Researcher: The target is a DUF1330 domain-containing protein from Alteromonadales, possibly a single domain of it: MKCYVITNYSVDQNKLDEYLEYTKKATEITTKFGGRLLVASQENQVVEGHPENIIAVIEFDSKEQAQMWYTSEEYTAIKDLRTKVTIAGWLIFSDEFKL

The starting design is a 94-residue minibinder: GIEEQARRILEKIIEQYGLDEEDKEILRKYADFLLDNQDFIEENSEIKSYKKLFADIVKLFKKKYGVKLSKRIRKIFFRYLITFLIILAIAANQ

The predicted pose of the binder on its target:
């Protein structure tokens, strides 16, 4: 059963270069752990509500694989690069809806 | 692909800033310039600071198009360069 890591956040526009460093490292680590980046958008059409501007969706083959990625030494070593520049937002794991 | 993502984000940035037609055209030329020099930008992003890379890109752009850039447009140029590099980093790992 696949698992989706869904993020919605905004970053300090004066620290976009620091965010880029996170992104370069994070994409390598995500791929290493079998994550597939399905959505990565900094500009989204807001139909209703007040989301932050960045949406990312990463597909993993299982929740266990997503947890291995998130708690890995590799990802843990760079997580602060993202959280240090983040103004607001959240990250969740959501299971595939499959009957 | 990279070109479609880069152009889509550029147009959203243009809408966000409420630019006049002259500045919109400068930004569209800038996106074209980055796409045309993608290999140079990728290679130099691995060996230069982003501020140094940006300064080099602006120098080359101004030389090619013979334009002066306001402080506001330079700020947009830098943000777009970082966004472009994010797109390239994602593409390199697909």
């Amino acid at each position: 059963m696949k698992c989706y890591v869904i993020t919605n956040y905004s970053v300090d526009q004066n620290k976009l270069d620091e965010y880029l460093e996170y992104t370069k490292k994070a994409t390598e680590i995500t791929t290493k752990f079998g994550g597939r980046l399905l959505v990565a958008s900094q500009e989204n059409q807001v139909v209703e509500g007040h989301p932050e501007n960045i949406i990312a969706v990463i597909e993993f083959d299982s929740k266990e694989q997503a947890q291995m990625w998130y708690t890995s030494e590799e990802y843990t070593a760079i997580k602060d690069l993202r959280t240090k520049v983040t103004i607001a937002g959240w990250l969740i794991f959501s299971d595939e809806f499959k009957l | 692909g990279i070109e479609e993502q880069a152009r889509r984000i550029l147009e959203k940035i243009i809408e966000q800033y409420g630019l006049d037609e002259e500045d919109k055209e400068i930004l569209r030329k800038y996106a074209d310039f980055l796409l045309d020099n993608q290999d140079f930008i990728e290679e130099n992003s691995e060996i230069k600071s982003y501020k140094k890379l940006f300064a080099d890109i602006v120098k080359l752009f101004k030389k090619k198009y013979g334009v002066k850039l306001s402080k506001r447009i330079r700020k947009i140029f830098f943000r777009y360069l970082i966004t472009f590099l994010i797109i390239l980093a994602i593409a390199a790992n697909q």

How does it sit?

Modeller: All structures and outcomes here are computed, with no binding measurements behind them. Binder helix 4 lays I82, L85, I86, A89 and I90 along target L16, Y19, L20, T23, K24, L37 and A40, while its N93 hydrogen-bonds to target T27. Binder E46 and Y50 reach target K24, and K12 on binder helix 1 rests against target loop residue E43.

Researcher: Does the E46F, I82L, L85Y mutant outperform the start?

Modeller: No, they are predicted to perform alike. The pose shifts, and target K24 trades its salt bridge with binder E46 for a hydrogen bond with Y85, perhaps an even exchange. The start remains the working design.

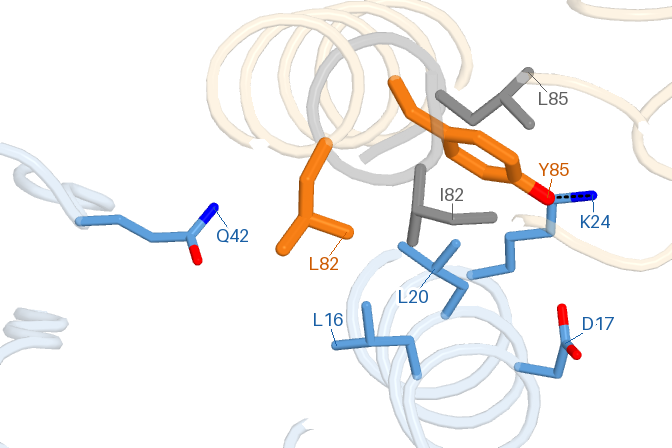
I82L and L85Y near target L16, D17, L20 and K24, with old side chains gray, new ones orange and target residues blue. In every panel, a dashed line is a polar contact in that particular model; the discussion ignores those that don't recur across predictions.

Researcher: Can I order A89N without worrying about losing binding?

Modeller: Yes, predicted binding holds steady. Asparagine keeps alanine's contact with target K24 and adds a hydrogen bond to the T23 backbone, which may only repay the cost of shedding water. The edit is not kept.

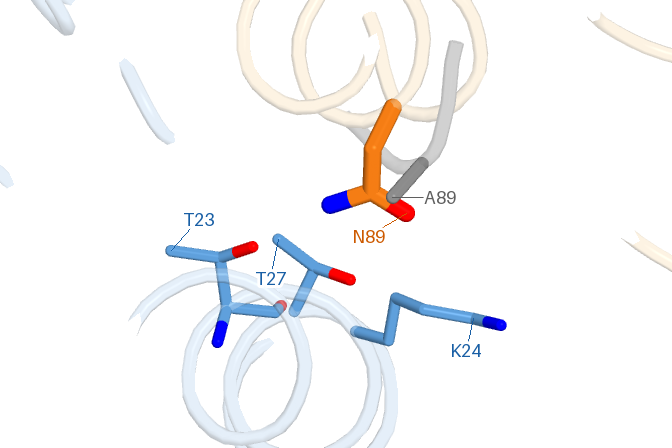
A89N near target T23, K24 and T27.

Researcher: Where does I82K with A89I land relative to the working design?

Modeller: Above it in the predictions, so both carry forward. Binder K82 gives up packing against target L20 but forms a salt bridge with D17, and the larger I89 covers target T23 as well as K24. Binder Q5 also engages target S41 through E43. Either edit could be responsible.

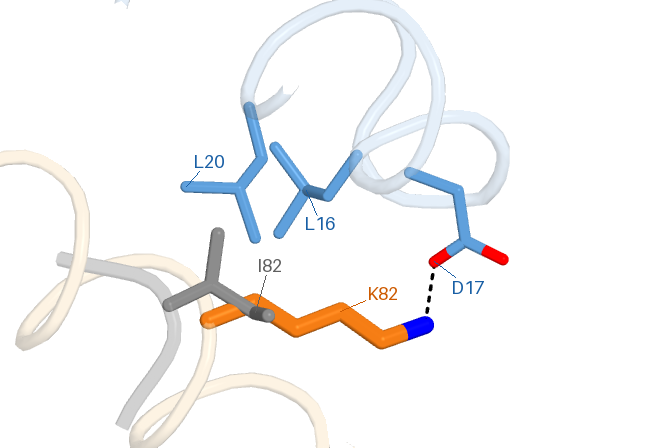
I82K near target L16, D17 and L20.

Researcher: Does the Q5I, Y50R, T83I mutant beat the working design?

Modeller: No, it is predicted to underperform. The isoleucines lose hydrogen bonds to the target's Q42–E43 loop. Binder R50, on helix 3, pairs with target D17 but approaches the like-charged K24. Any of these changes might hurt.

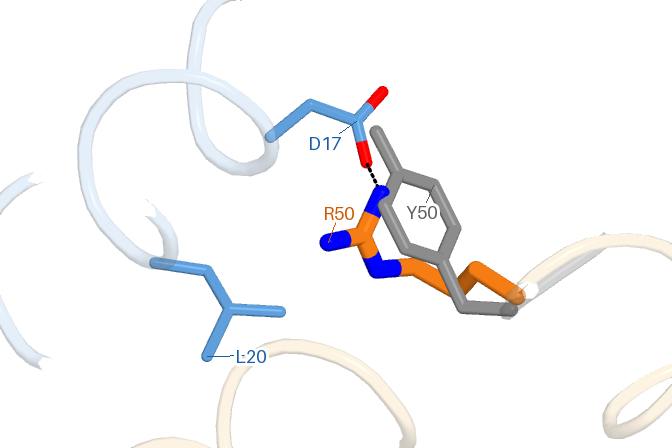
Y50R near target D17 and L20.

Researcher: Is K48L, Y50F, F78R safe to order?

Modeller: Yes, binding is expected to improve, and this becomes the working design. The contacts don't readily explain it: binder positions 48, in a loop, and 78, on helix 4, have no stable target contact before or after, and F50 loses tyrosine's contact with target L20. Binder I9 does gain packing against target E43.

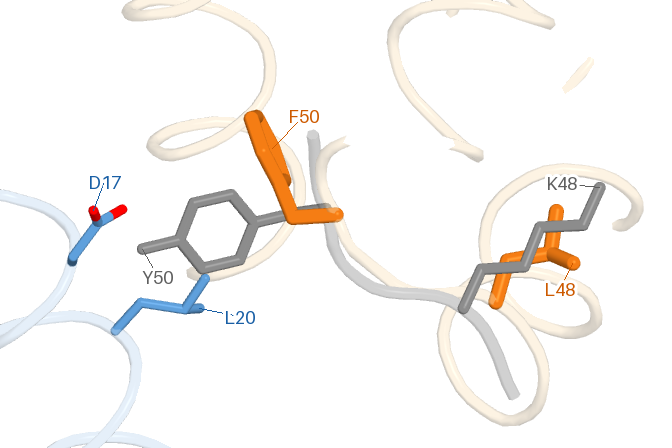
Y50F and K48L, with target D17 and L20.

Researcher: Where does I9Y with N93T land?

Modeller: On par, as modelled, so neither is kept. Binder Y9 still meets target E43 and adds a hydrogen bond to Q13, while the shorter T93 loses the one to target T27. The effects may cancel.

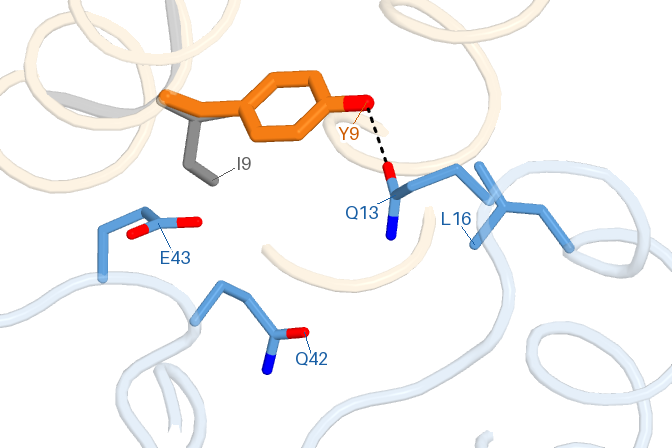
I9Y near target Q13, L16, Q42 and E43.

Researcher: Does R8N, I87S, I90G outperform the working design?

Modeller: No, its computed binding is weaker. Binder S87 gains a hydrogen bond to target Q42, but N8 no longer reaches target Q45, and G90 only grazes target A40, where isoleucine packed. Glycine may also loosen helix 4.

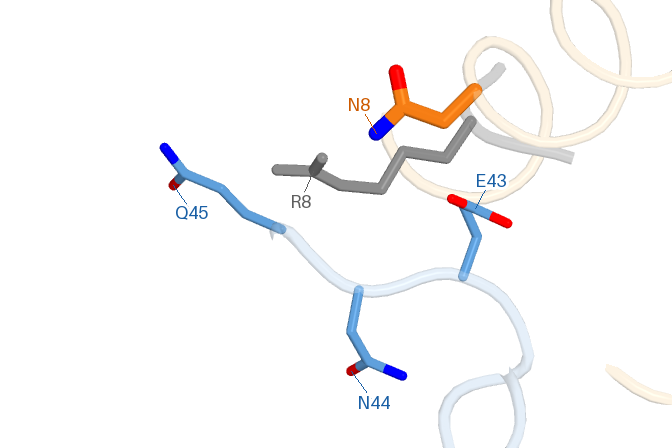
R8N near target E43, N44 and Q45.

Researcher: Can I order I86Y with N93S without losing binding?

Modeller: No, predicted binding drops sharply. Binder Y86 loses isoleucine's packing against target Y19 and L20, and S93 loses the hydrogen bond to target T27. The pose shifts, and binder Q5 releases the target loop. The ring may be too bulky, though its effect isn't isolated.

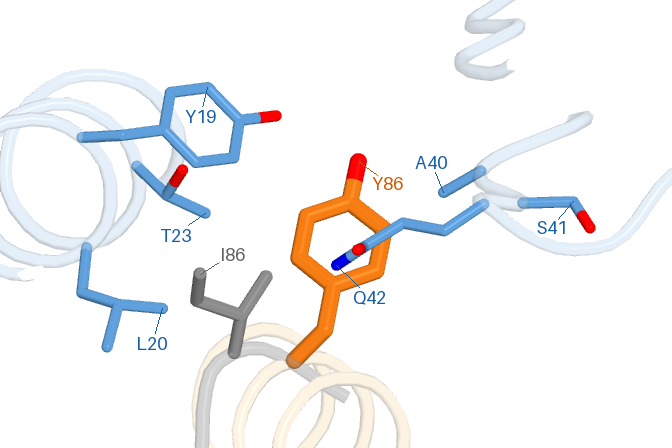
I86Y near target Y19, L20, T23, A40 and Q42.

Researcher: Where does I9Q alone land?

Modeller: Far below the working design in predicted binding. Isoleucine lies against target Q42 and E43, whereas glutamine hardly reaches them. This pose seems to need packing there, which tyrosine partly preserves.

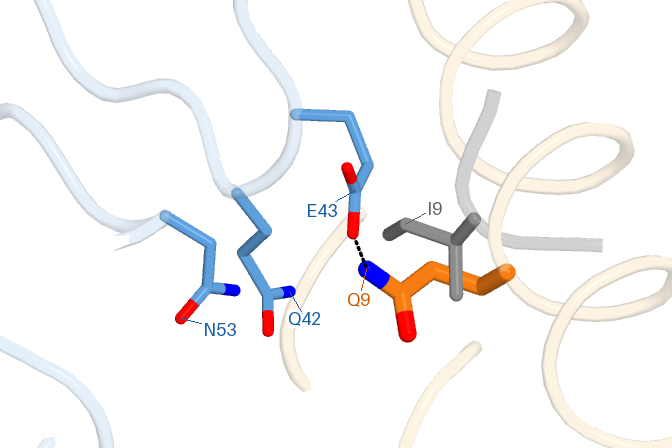
I9Q near target Q42, E43 and N53.

Researcher: Does R8Y do better than the working design?

Modeller: No, it is predicted to do far worse. Arginine spans target E43 and Q45, while tyrosine meets only E43. Arginine's reach, and perhaps its charge near the glutamate, appear useful.

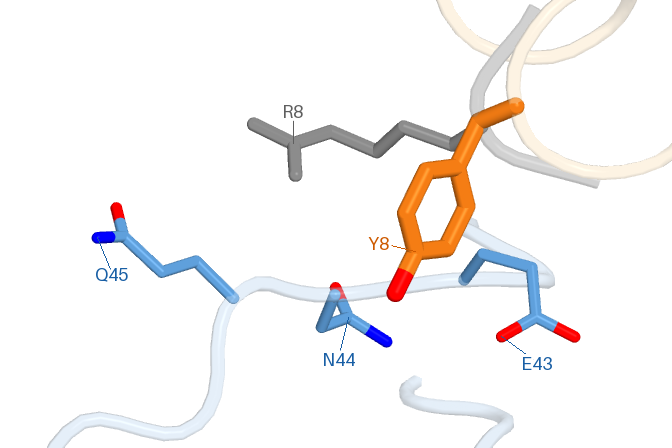
R8Y near target E43, N44 and Q45.

Researcher: Could I safely order R8N with K12T?

Modeller: No, expect a large loss of binding. Binder N8 again misses target Q45, and T12 only brushes target E43, where lysine packed. Removing two positive charges near that glutamate plausibly contributes.

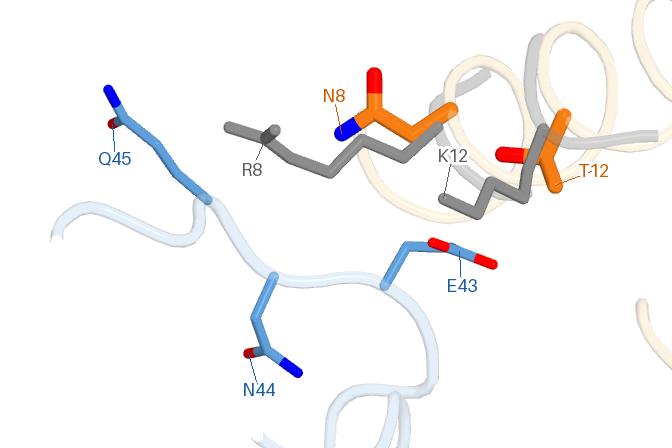
R8N and K12T near target E43, N44 and Q45.

Researcher: Where does the Q5A, I86T mutant fall?

Modeller: Far below the working design, with no reliable predicted placement, so its contacts are unknown. Alanine cannot make Q5's hydrogen bonds to the target loop, and threonine offers less nonpolar surface for target Y19, L20 and T23. Either could matter.

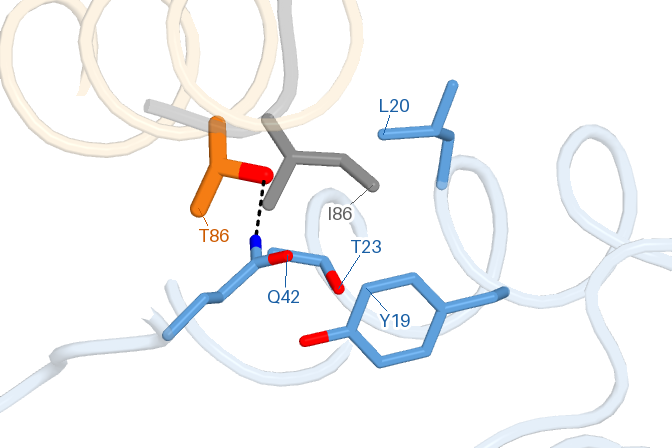
I86T with target Y19, L20, T23 and Q42.

Researcher: Does K82L outperform the working design?

Modeller: Yes, it is predicted to, and it is kept. Leucine gives up the salt bridge to target D17 but packs against L16, L20 and Q42, suggesting that nonpolar contact is worth more here. The pose shifts: binder Q5 leaves the target loop, binder I13 meets target E43, and binder F50 engages target L16 and D17. The earlier mutant with leucine here replaces isoleucine and carries other edits, which may explain its lack of gain.

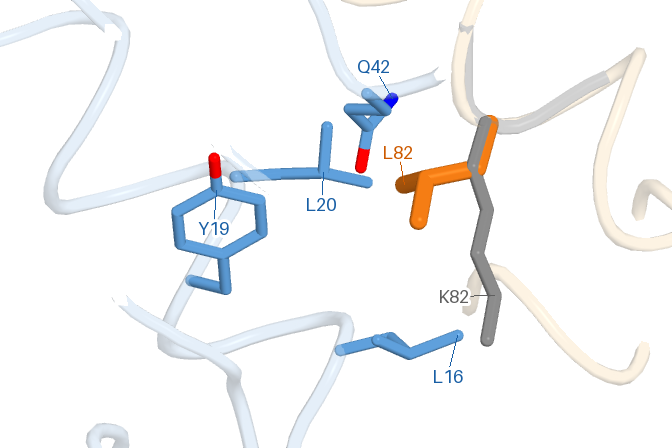
K82L near target L16, Y19, L20 and Q42, with the old binder laid onto the new pose.

Researcher: Can I order I9Q on this background without losing binding?

Modeller: Yes, modelled binding now holds steady, though the edit is not adopted. Glutamine swaps packing against target E43 for a hydrogen bond to S41. The shifted pose apparently gives it a partner it previously lacked.

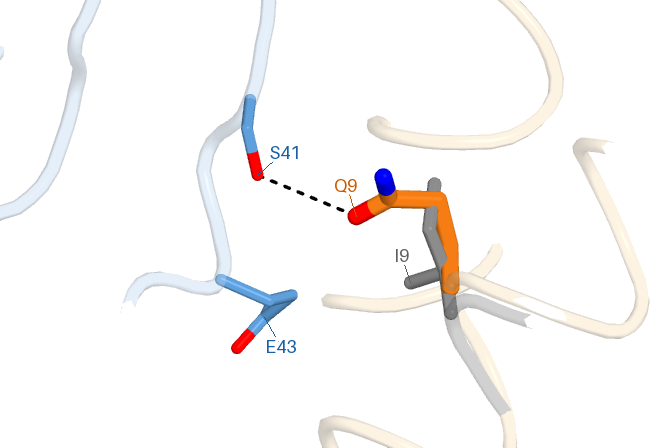
I9Q near target S41 and E43.

Researcher: Where does I9Q, K12T, Q16K land?

Modeller: Above the working design, by prediction, and all three carry forward. Binder Q9 hydrogen-bonds to the backbone of target A40. Binder positions 12 and 16 previously only skimmed target E43; now T12 rests against it and target N44, and K16 forms a salt bridge with it. Helix 1 seems better matched to the loop, but no single edit can be credited.

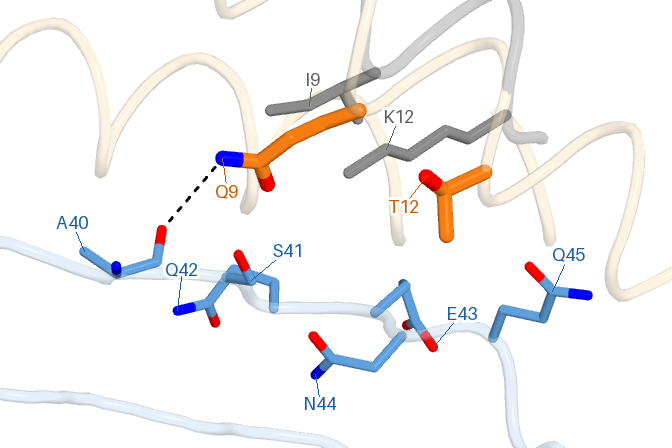
I9Q and K12T near target A40 through Q45.

Researcher: Does K75E improve on the working design?

Modeller: No, they perform alike in the predictions, so lysine stays. Neither side chain at this helix 4 position holds a target contact, which probably explains why reversing the charge is tolerated.

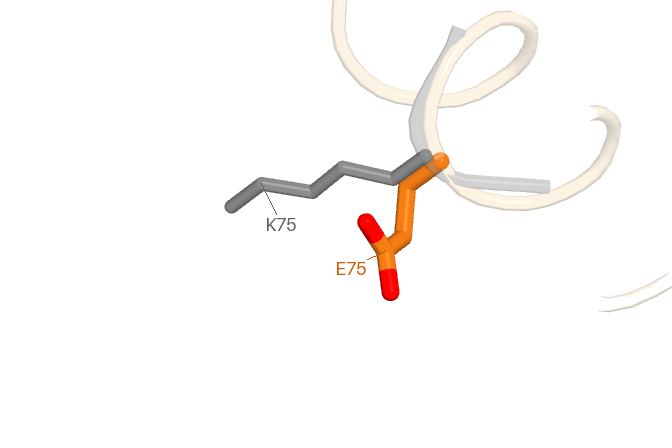
K75E, with no target residue close enough to draw.

Researcher: Can I order I86V without worry?

Modeller: Yes, binding is expected to hold. Valine loses contact with target Y19 but keeps T23 and Q42, so a smaller branched nonpolar side chain seems sufficient. Isoleucine stays.

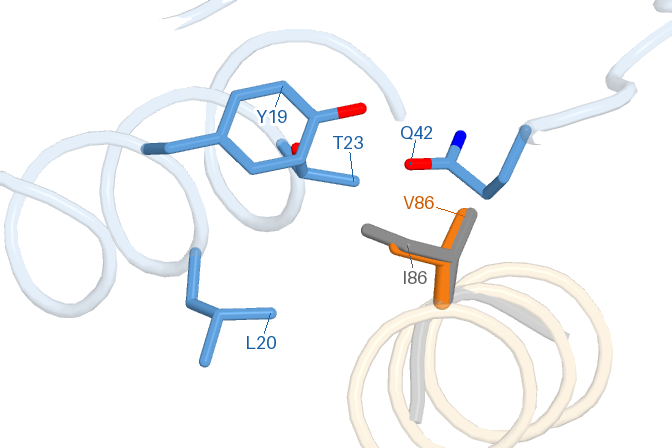
I86V near target Y19, L20, T23 and Q42.

Researcher: Which design is best overall?

Modeller: The one carrying I9Q, K12T, Q16K, K48L, Y50F, F78R, I82L and A89I. It is predicted to bind far better than the start, with a confidently modelled interface: GIEEQARRQLETIIEKYGLDEEDKEILRKYADFLLDNQDFIEENSEILSFKKLFADIVKLFKKKYGVKLSKRIRKIFRRYLLTFLIILIIAANQ

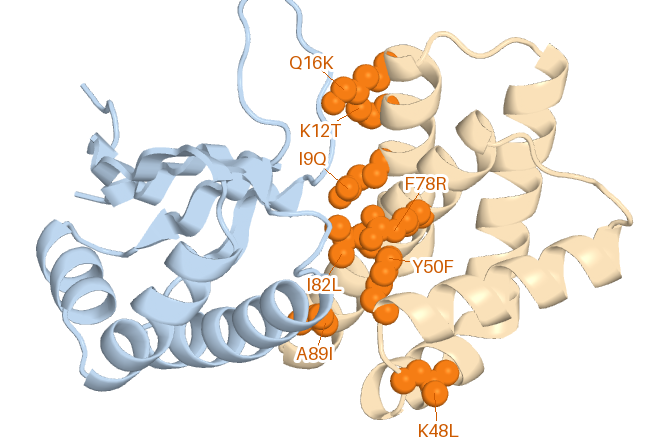
The final complex, with the target pale blue, the binder pale orange and side chains that differ from the start as orange spheres.

Researcher: What does this target want from a binder?

Modeller: The predictions favor an aliphatic face on binder helix 4, with L82, L85, I86, I89 and I90 covering target L16, Y19, L20, T23, K24 and L37, and binder F50 alongside. Polar groups border it: binder R78 hydrogen-bonds to target Q13, and binder N93 to target T31.

Along target A40 to N44, they favor polar side chains and positive charge, with binder Q9 bonding to the backbone, T12 packing against the loop, and K16 and R79 pairing with target E43.

They argue against replacing binder R8, at least in the earlier pose. Tyrosine or threonine at binder position 86, glycine at 90 and arginine at 50 also look risky, though each appears only alongside other edits. At binder position 9, glutamine seems acceptable only when the pose offers it a hydrogen-bond partner.